The target is a bacterial carrier domain-containing protein.

Target sequence: MREAELKEIIFRELHNVAPEADPASLSPEENIREALDIDSYDFLQFLIAIDEAIGVEIPEADYEDVFTMGGLLNYLSVRVR

Starting binder: SEEERERLRKRNIARVLIRIFREDPEFYRRNPEALRRLFSFFKEKVGTGDDVRDLYEEFLSVYREVQ

Backbone model:
């Protein structure tokens, strides 16, 4: 899966939990929750939706690796088929 | 097996919920609606069966701290 395709899925699922957010405005280093003003509960909902969409579960031990858009993209890109 | 994968998924969700709780207990003390939502989600997605009993008891211990 190409990065652009993966970004489209991420943006769709972020929109589902944060309809007012503009995820395209995120730099790769920004914390997603802080930048989009979403709570930990909504972030978990987002990650569950990612698992449903592309089949990549993010274990609790890896949670800190996906707090930024850059980290999330890297995490997913090496694990999707 | 698929049953084993689902058990592991439930345990992972439980661990994340407990982590969410512990990262900011004052937020949940101030926001009981957010706390109820978190607890309801635990019961819905994780359950309270034997396969997650240790994590459910841990979640309840954190829940009691913020009451």
């Amino acid at each position: 899966m190409r990065e652009a395709e993966l970004k489209e899925i991420i943006f769709r699922e972020l929109h589902n939990v944060a309809p007012e957010a503009d995820p395209a405005s995120l730099s790769p280093e920004e914390n997603i929750r802080e930048a989009l003003d979403i709570d930990s509960y909504d972030f978990l909902q987002f990650l569950i939706a990612i698992d449903e969409a592309i089949g990549v579960e993010i274990p609790e031990a890896d949670y800190e690796d996906v707090f930024t858009m850059g980290g999330l993209l890297n995490y997913l890109s090496v694990r999707v088929r | 097996s698929e049953e084993e994968r689902e058990r592991l998924r439930k345990r992972n969700i439980a661990r994340v919920l407990i982590r969410i709780f512990r990262e900011d207990p004052e937020f949940y003390r101030r926001n009981p609606e957010a706390l109820r939502r978190l607890f309801s989600f635990f019961k819905e997605k994780v359950g309270t069966g034997d396969d997650v009993r240790d994590l459910y008891e841990e979640f309840l211990s954190v829940y009691r701290e913020v009451q």

Every structure and every verdict on binding below comes from computation rather than measurement.

## Candidate 1: R15K + R19K

Both arginines sit on the binder's first helix and rest against target E60, and R19 forms salt bridges with target E60 and E64. With lysines in their place, affinity is estimated to be lower than that of the starting design.

No reliable bound pose emerges. Since the charge is preserved, arginine's reach or its broad guanidinium group may matter here.

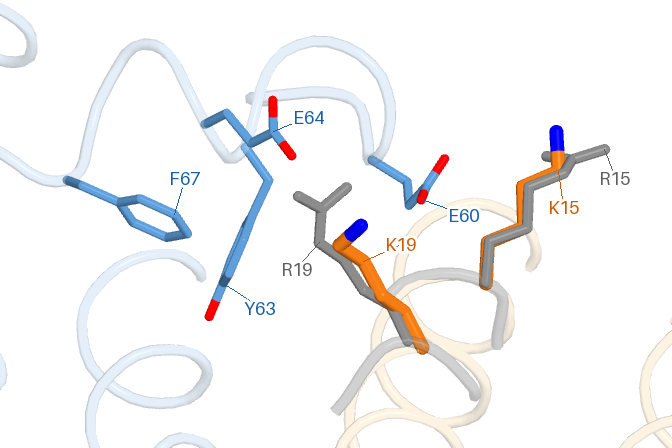
R15K + R19K near target E60, Y63, E64 and F67, with old side chains in gray, new ones in orange and target residues in blue. Only one of the repeated predictions is pictured each time, with dashes for its possible hydrogen bonds; the text goes by what most predictions agree on, which may be fewer bonds.

## Candidate 2: R37V + L38A

Let's talk about R37V + L38A, on helix 3. R37 pairs with target D39 and leans on target Y41, which binder L38 only grazes. The change badly hurts predicted binding.

The binder cannot be placed with confidence. Smaller, uncharged side chains would plausibly leave target D39 unpaired and Y41 less covered.

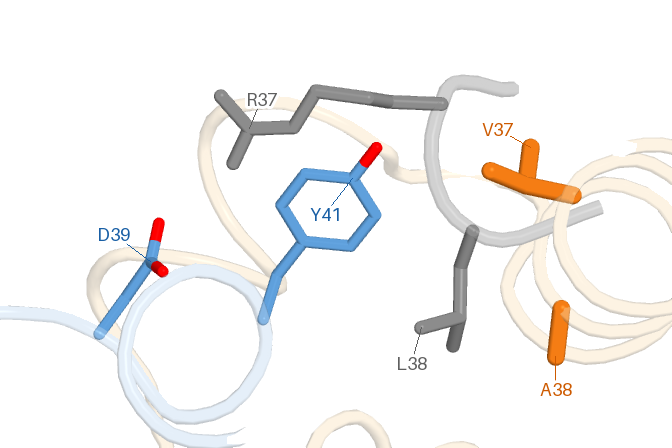
R37V + L38A overlaid on the earlier design's pose, with target D39 and Y41.

## Candidate 3: F21L + A34K

Neither F21 on helix 1 nor A34 on helix 3 touches the target consistently. In this variant, the binder's modelled hold is much stronger, making it the best design so far.

L21 still has no steady contact, but K34 forms salt bridges with target D39 and D42. Binder F27 now meets target D39, and binder Y28 hydrogen-bonds to the backbone of target Y41. In exchange, binder R37 loses its bridge to D39 and binder F41 leaves Y41. A positive charge at this acidic patch is the likely benefit, though the mutations are not tested separately.

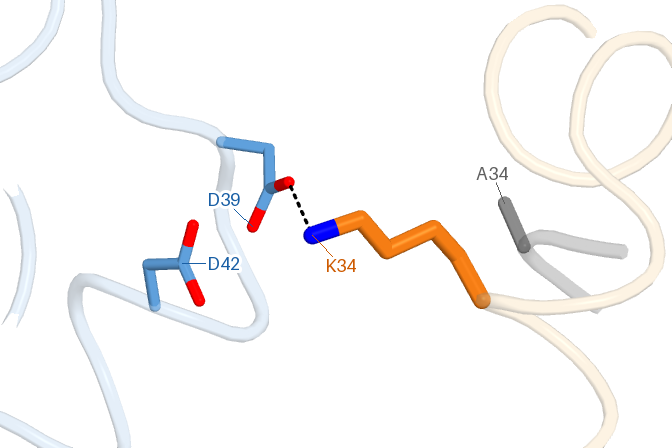
A34K with target D39 and D42.

## Candidate 4: R9N + L38Y

R9, on helix 1, pairs with target D51 and lies against E57, while binder L38 rests on target Y41. Predicted affinity drops sharply.

There is no trustworthy pose to inspect. Asparagine cannot keep the salt bridge, and tyrosine may crowd target Y41, so either could be responsible.

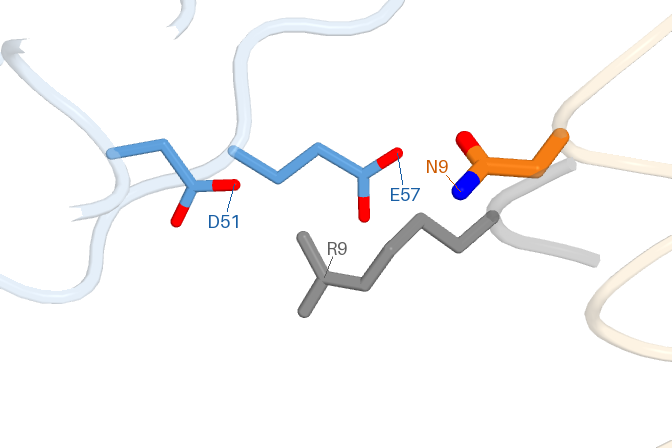
R9N with target D51 and E57.

## Candidate 5: F27H

F27, on helix 2, sits against target D39. Due to F27H, the computed interaction is reinforced, and the mutation is carried forward.

H27 keeps that contact and adds a hydrogen bond, suggesting that a polar ring suits the carboxylate better. Binder I13 and F41 pick up target I48 and Y41 respectively, and binder K45 pairs with target E52. Meanwhile, binder K34, R37 and F41 lose their respective contacts with target D42, Y41 and L44.

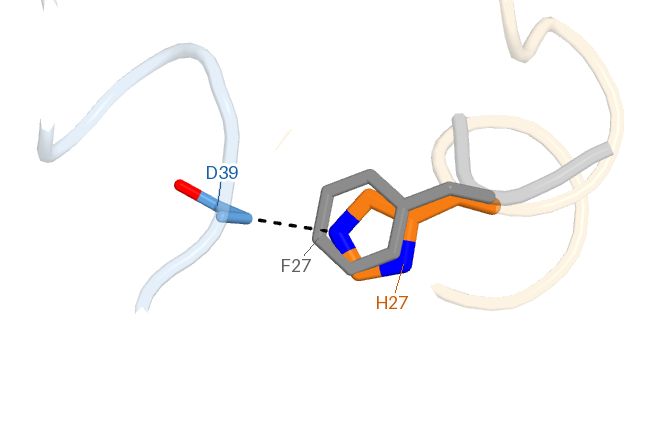
F27H with target D39.

## Candidate 6: N12R + L17W

On helix 1, N12 hydrogen-bonds to target E57 and the backbone of I58 and E60, and touches P59. Binder L17 lies on target Y41 and L44. Set against the best design so far, this variant's predicted affinity comes out far behind.

No convincing complex forms in the model. Both replacements are bulkier and may not fit where the helix approaches the target.

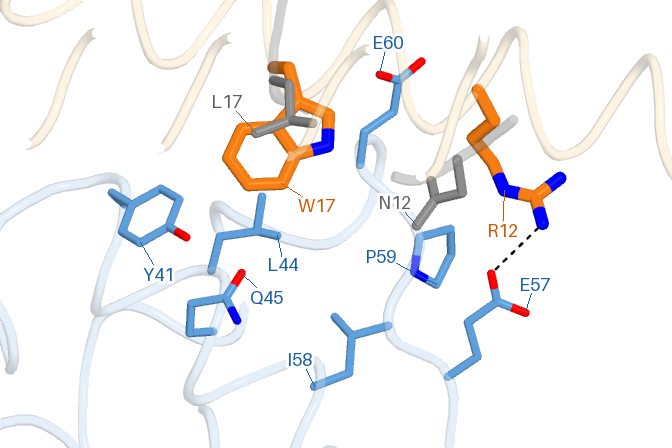
N12R + L17W with target Y41, L44, Q45 and E57 through E60.

## Candidate 7: R9L + I20L

R9 bridges to target D51 and touches E57. Further along helix 1, I20 covers target S40 and L44. The variant's affinity is estimated to be far lower than that of the best design so far.

Its placement is uncertain. The lost charge at position 9 and the altered branching at position 20 are both plausible causes.

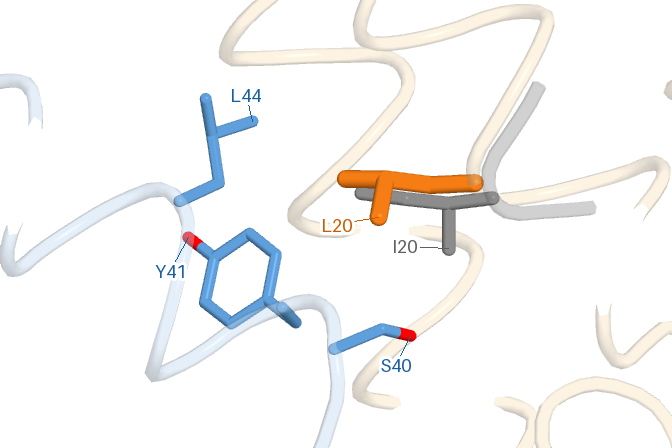
I20L with target S40, Y41 and L44.

## Candidate 8: R19K

Now take R19K by itself. R19 bridges to target E60 and E64 and hydrogen-bonds to the E60 backbone. The swap is predicted to hurt binding substantially.

K19 retains only the E60 salt bridge. Binder N12 also loses its bonds to target E57 and I58, and binder I20 leaves target L44. Charge alone apparently cannot reproduce the way arginine seats this helix.

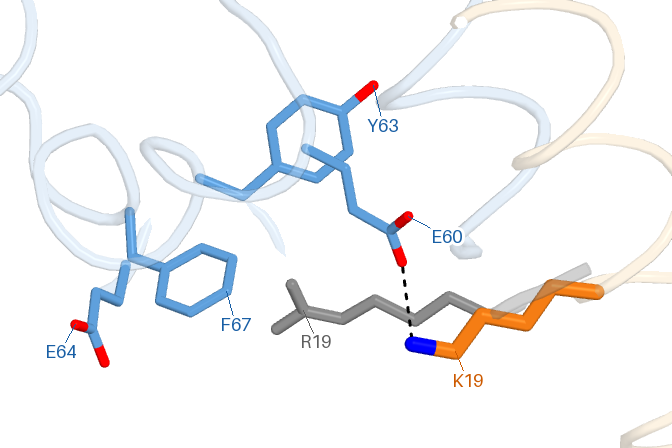
R19K with target E60, Y63, E64 and F67.

## Candidate 9: R9L + R19Q

These mutations replace the arginine paired with target D51 and the one paired with target E60 and E64. The binder's expected hold is much weaker.

No dependable pose is found. Removing positive charge from both positions probably reduces attraction to this acidic surface.

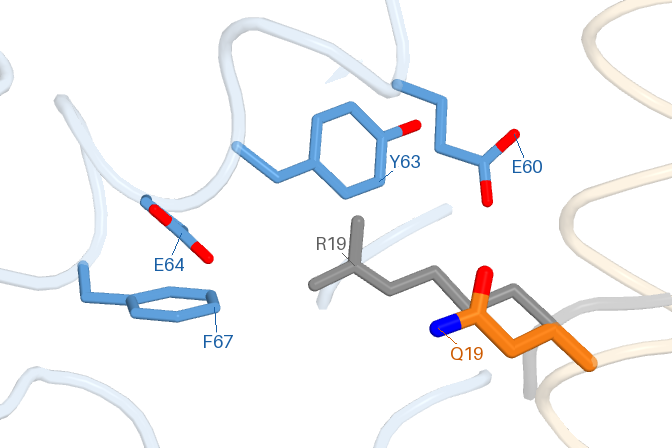
R19Q with target E60, Y63, E64 and F67.

## Candidate 10: R15N

Binder R15 simply lies against target E60. Predicted affinity for R15N goes down steeply.

N15 makes no lasting contact, and binder N12 loses its bonds to target E57 and I58 and its contact with P59. New contacts from binder R9, I20 and K34 to target E52, Y41 and D42, respectively, do not compensate. R15 may help keep N12 aligned.

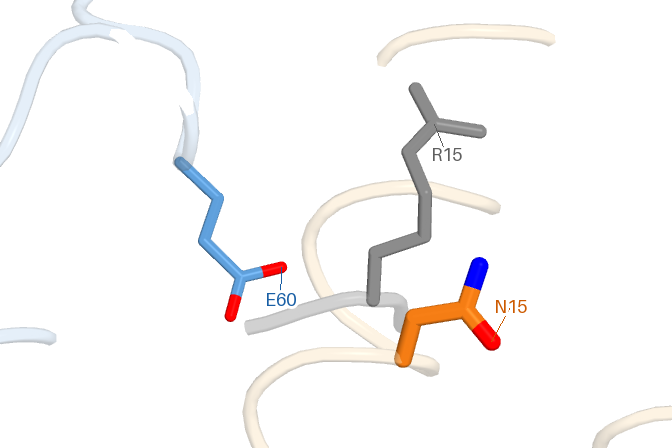
R15N with target E60.

## Candidate 11: Y28D

Y28, on helix 2, hydrogen-bonds to target S40 and the Y41 backbone, and also rests on Y41. With Y28D, the modelled interaction is severely undermined.

D28 has no stable contact and binder H27 lets go of target D39, although binder D24 gains a bond to target S40. Aspartate is probably too short, and its charge is poorly suited to the area around target D39.

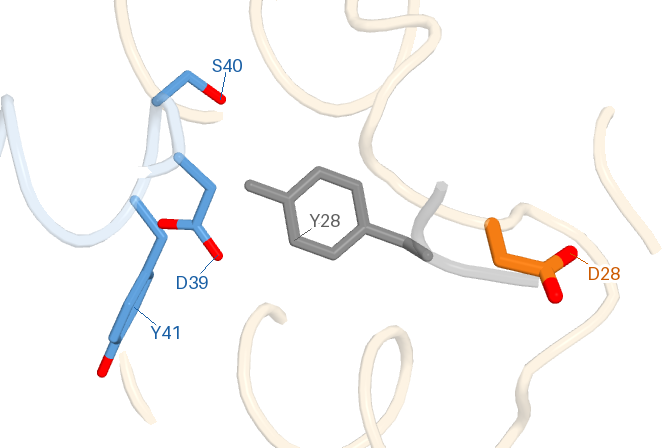
Y28D with target D39, S40 and Y41.

## Candidate 12: I20M

Binder I20 sits over target S40 and L44. In computed affinity, I20M comes out well behind the best design so far.

The model gives no credible pose, so contacts cannot explain this. Compact, branched isoleucine may fill the spot better than long, flexible methionine.

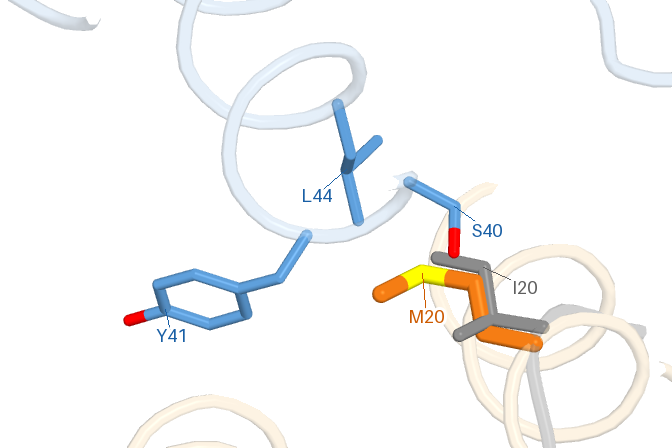
I20M with target S40, Y41 and L44.

## Candidate 13: V16Y + R19I

V16, on helix 1, touches target L44, E60 and Y63, while binder R19 bridges to target E60 and E64. Affinity is estimated to be higher than that of the best design so far, and both mutations are kept.

Y16 retains valine's contacts, extends to target L47, I58 and P59, and hydrogen-bonds to the I58 and P59 backbone. Binder I19 lies against target E60 and Y63. Binder E23 gains a salt bridge to target R33, while binder K45 loses its bridge to E52.

Tyrosine seems to fill a hydrophobic patch while satisfying backbone groups at its edge, perhaps offsetting the lost arginine. Neither mutation is tested alone, so the credit cannot be divided.

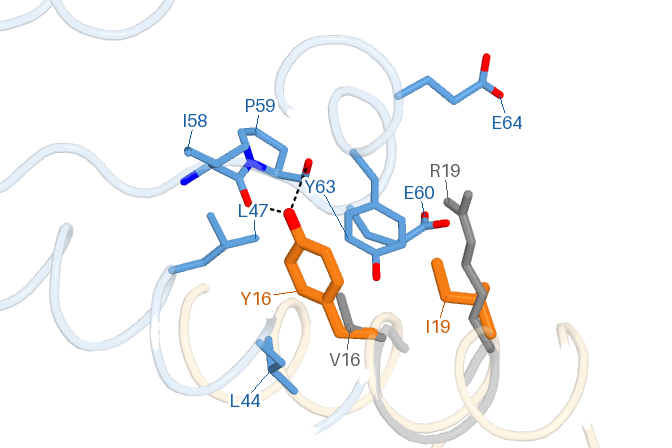
V16Y + R19I with target L44, L47, I58, P59, E60, Y63 and E64.

## Candidate 14: N12H

Consider N12H, which replaces the amide bonded to target E57 and the I58 and E60 backbone. It greatly harms predicted binding.

The bound arrangement is unresolved. Histidine can form hydrogen bonds too, but its larger ring probably cannot match asparagine's geometry against this loop.

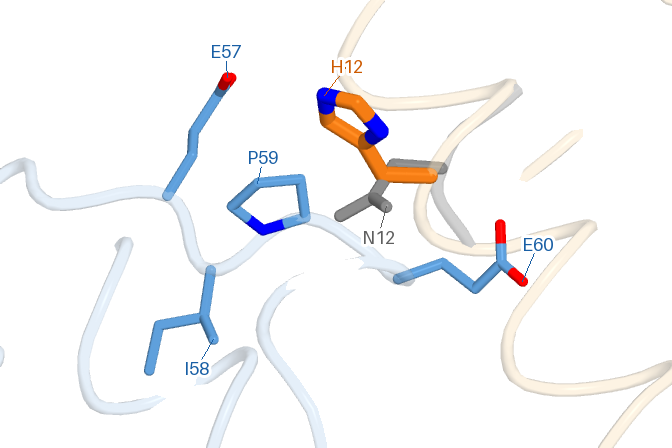
N12H with target E57, I58, P59 and E60.

## Candidate 15: R15N + Y16F

R15 touches target E60, and binder Y16 spans the patch around target L44 and L47 while bonding to the I58 and P59 backbone. In this variant, the modelled hold is far weaker.

N15 still touches E60. F16 keeps most of the packing but loses target I58 and the backbone bonds. The missing hydroxyl may matter, but R15N was already costly alone and could account for the drop.

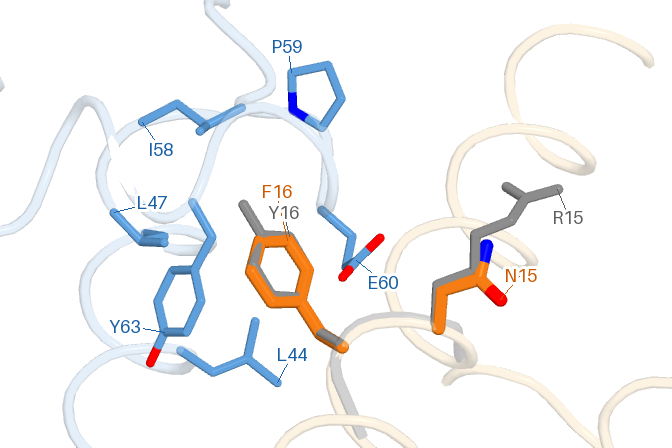
R15N + Y16F with target L44, L47, I58, P59, E60 and Y63.

## Candidate 16: E23S

E23, at the end of helix 1, pairs with target R33. Predicted affinity for E23S falls a long way.

No pose is well supported. Serine is short and neutral, so the result suggests that this salt bridge has become an important anchor.

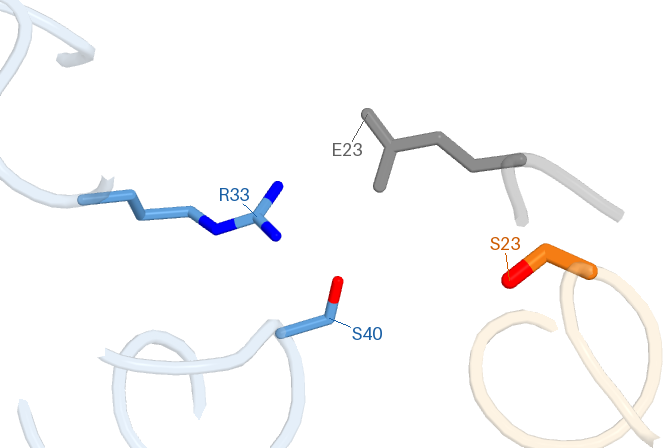
E23S with target R33 and S40.

## Candidate 17: R9Y + Y28N

R9 bridges to target D51, and binder Y28 hydrogen-bonds to target S40. Due to these mutations, the predicted interaction is heavily undermined.

Y9 only brushes target I48, D51 and E57, and N28 finds no steady partner. Binder H27 and Y16 also lose their packing against target D39 and I58, respectively. Lost charge and lost reach may both contribute.

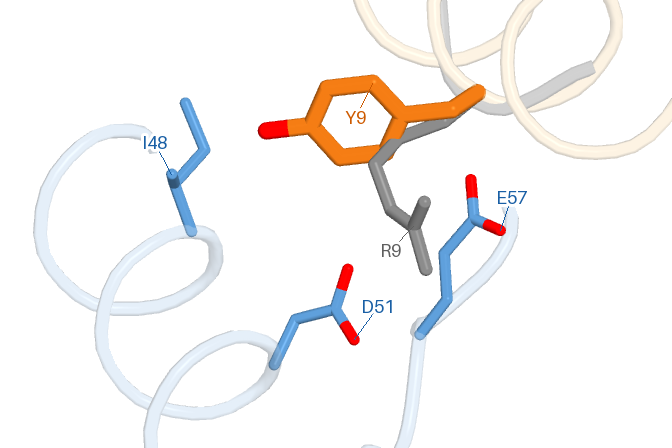
R9Y with target I48, D51 and E57.

## Candidate 18: L8P + R15E

On helix 1, L8 grazes target E57 and R15 lies against target E60. Compared with the best design so far, expected affinity comes out far behind.

P8 still grazes E57, while E15 puts a negative charge beside E60. Binder R9 gains packing against target D51, and binder Y16 loses it against target I58. Charge repulsion and proline's tendency to disrupt helices are both reasonable suspects.

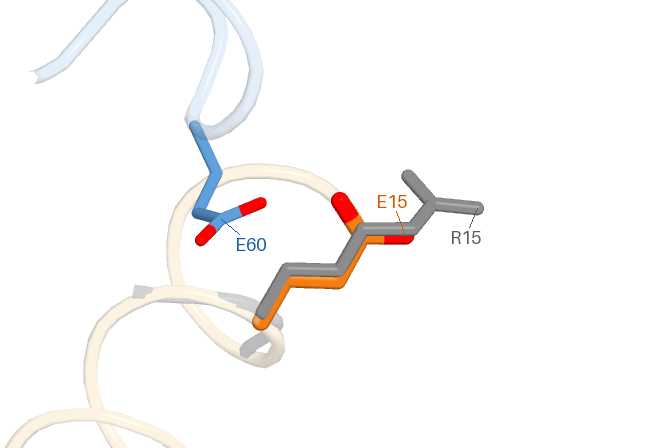
R15E with target E60.

## Candidate 19: N12R + L38Y

N12 bonds to the target's E57 to E60 stretch, and binder L38 rests on target Y41. Affinity is estimated to be much lower than that of the best design so far.

The model cannot dock this variant reliably. Crowding is possible at either site, but neither mutation is ever tried alone.

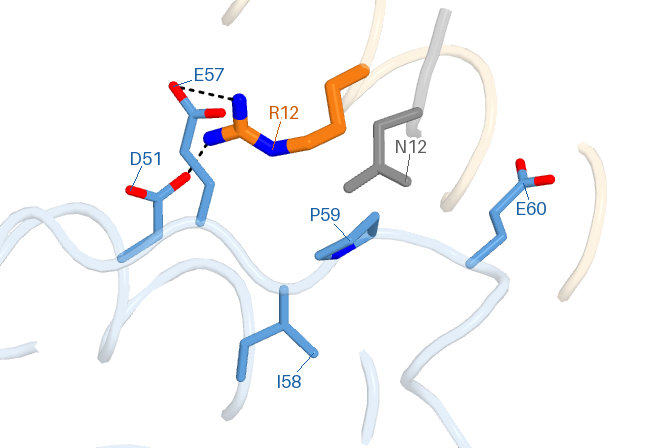
N12R with target D51 and E57 through E60.

## What the predictions favor

The best design overall is candidate 13, which carries F21L + A34K + F27H + V16Y + R19I. Its interface is modelled with confidence, and its predicted binding is far better than that of the starting design.

Final binder: SEEERERLRKRNIARYLIIILREDPEHYRRNPEKLRRLFSFFKEKVGTGDDVRDLYEEFLSVYREVQ

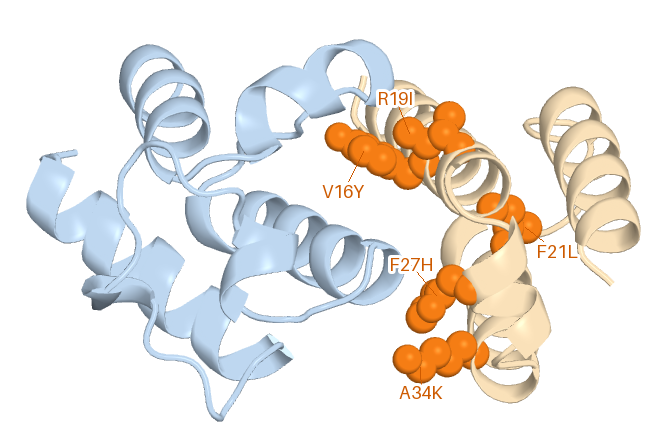
The final complex, with the target in pale blue, the binder in pale orange and side chains that differ from the start as orange spheres.

Binder helix 1 carries most of the interface. The predictions favor a small amide at position 12 and tyrosine at 16, both bonding to the target backbone around I58. Nonpolar binder residues I13, L17, I19 and I20 cover target I48, L44 and Y63, although isoleucine at 19 is supported only alongside Y16. On helix 3, L38 and F41 add packing against target Y41.

Around that core, the predictions favor complementary charges: binder R9 by target D51, R15 by target E60, K34 and R37 by target D39, and E23 by target R33. Polar rings at binder positions 27 and 28 supply hydrogen bonds to target D39 and S40.

They disfavor larger residues at 12, methionine at 20, acidic side chains facing the target's acidic patches, and removal of the charges at 9, 15 or 23. Even a conservative swap such as R19K can carry a large predicted cost, so shape and reach deserve as much attention as charge.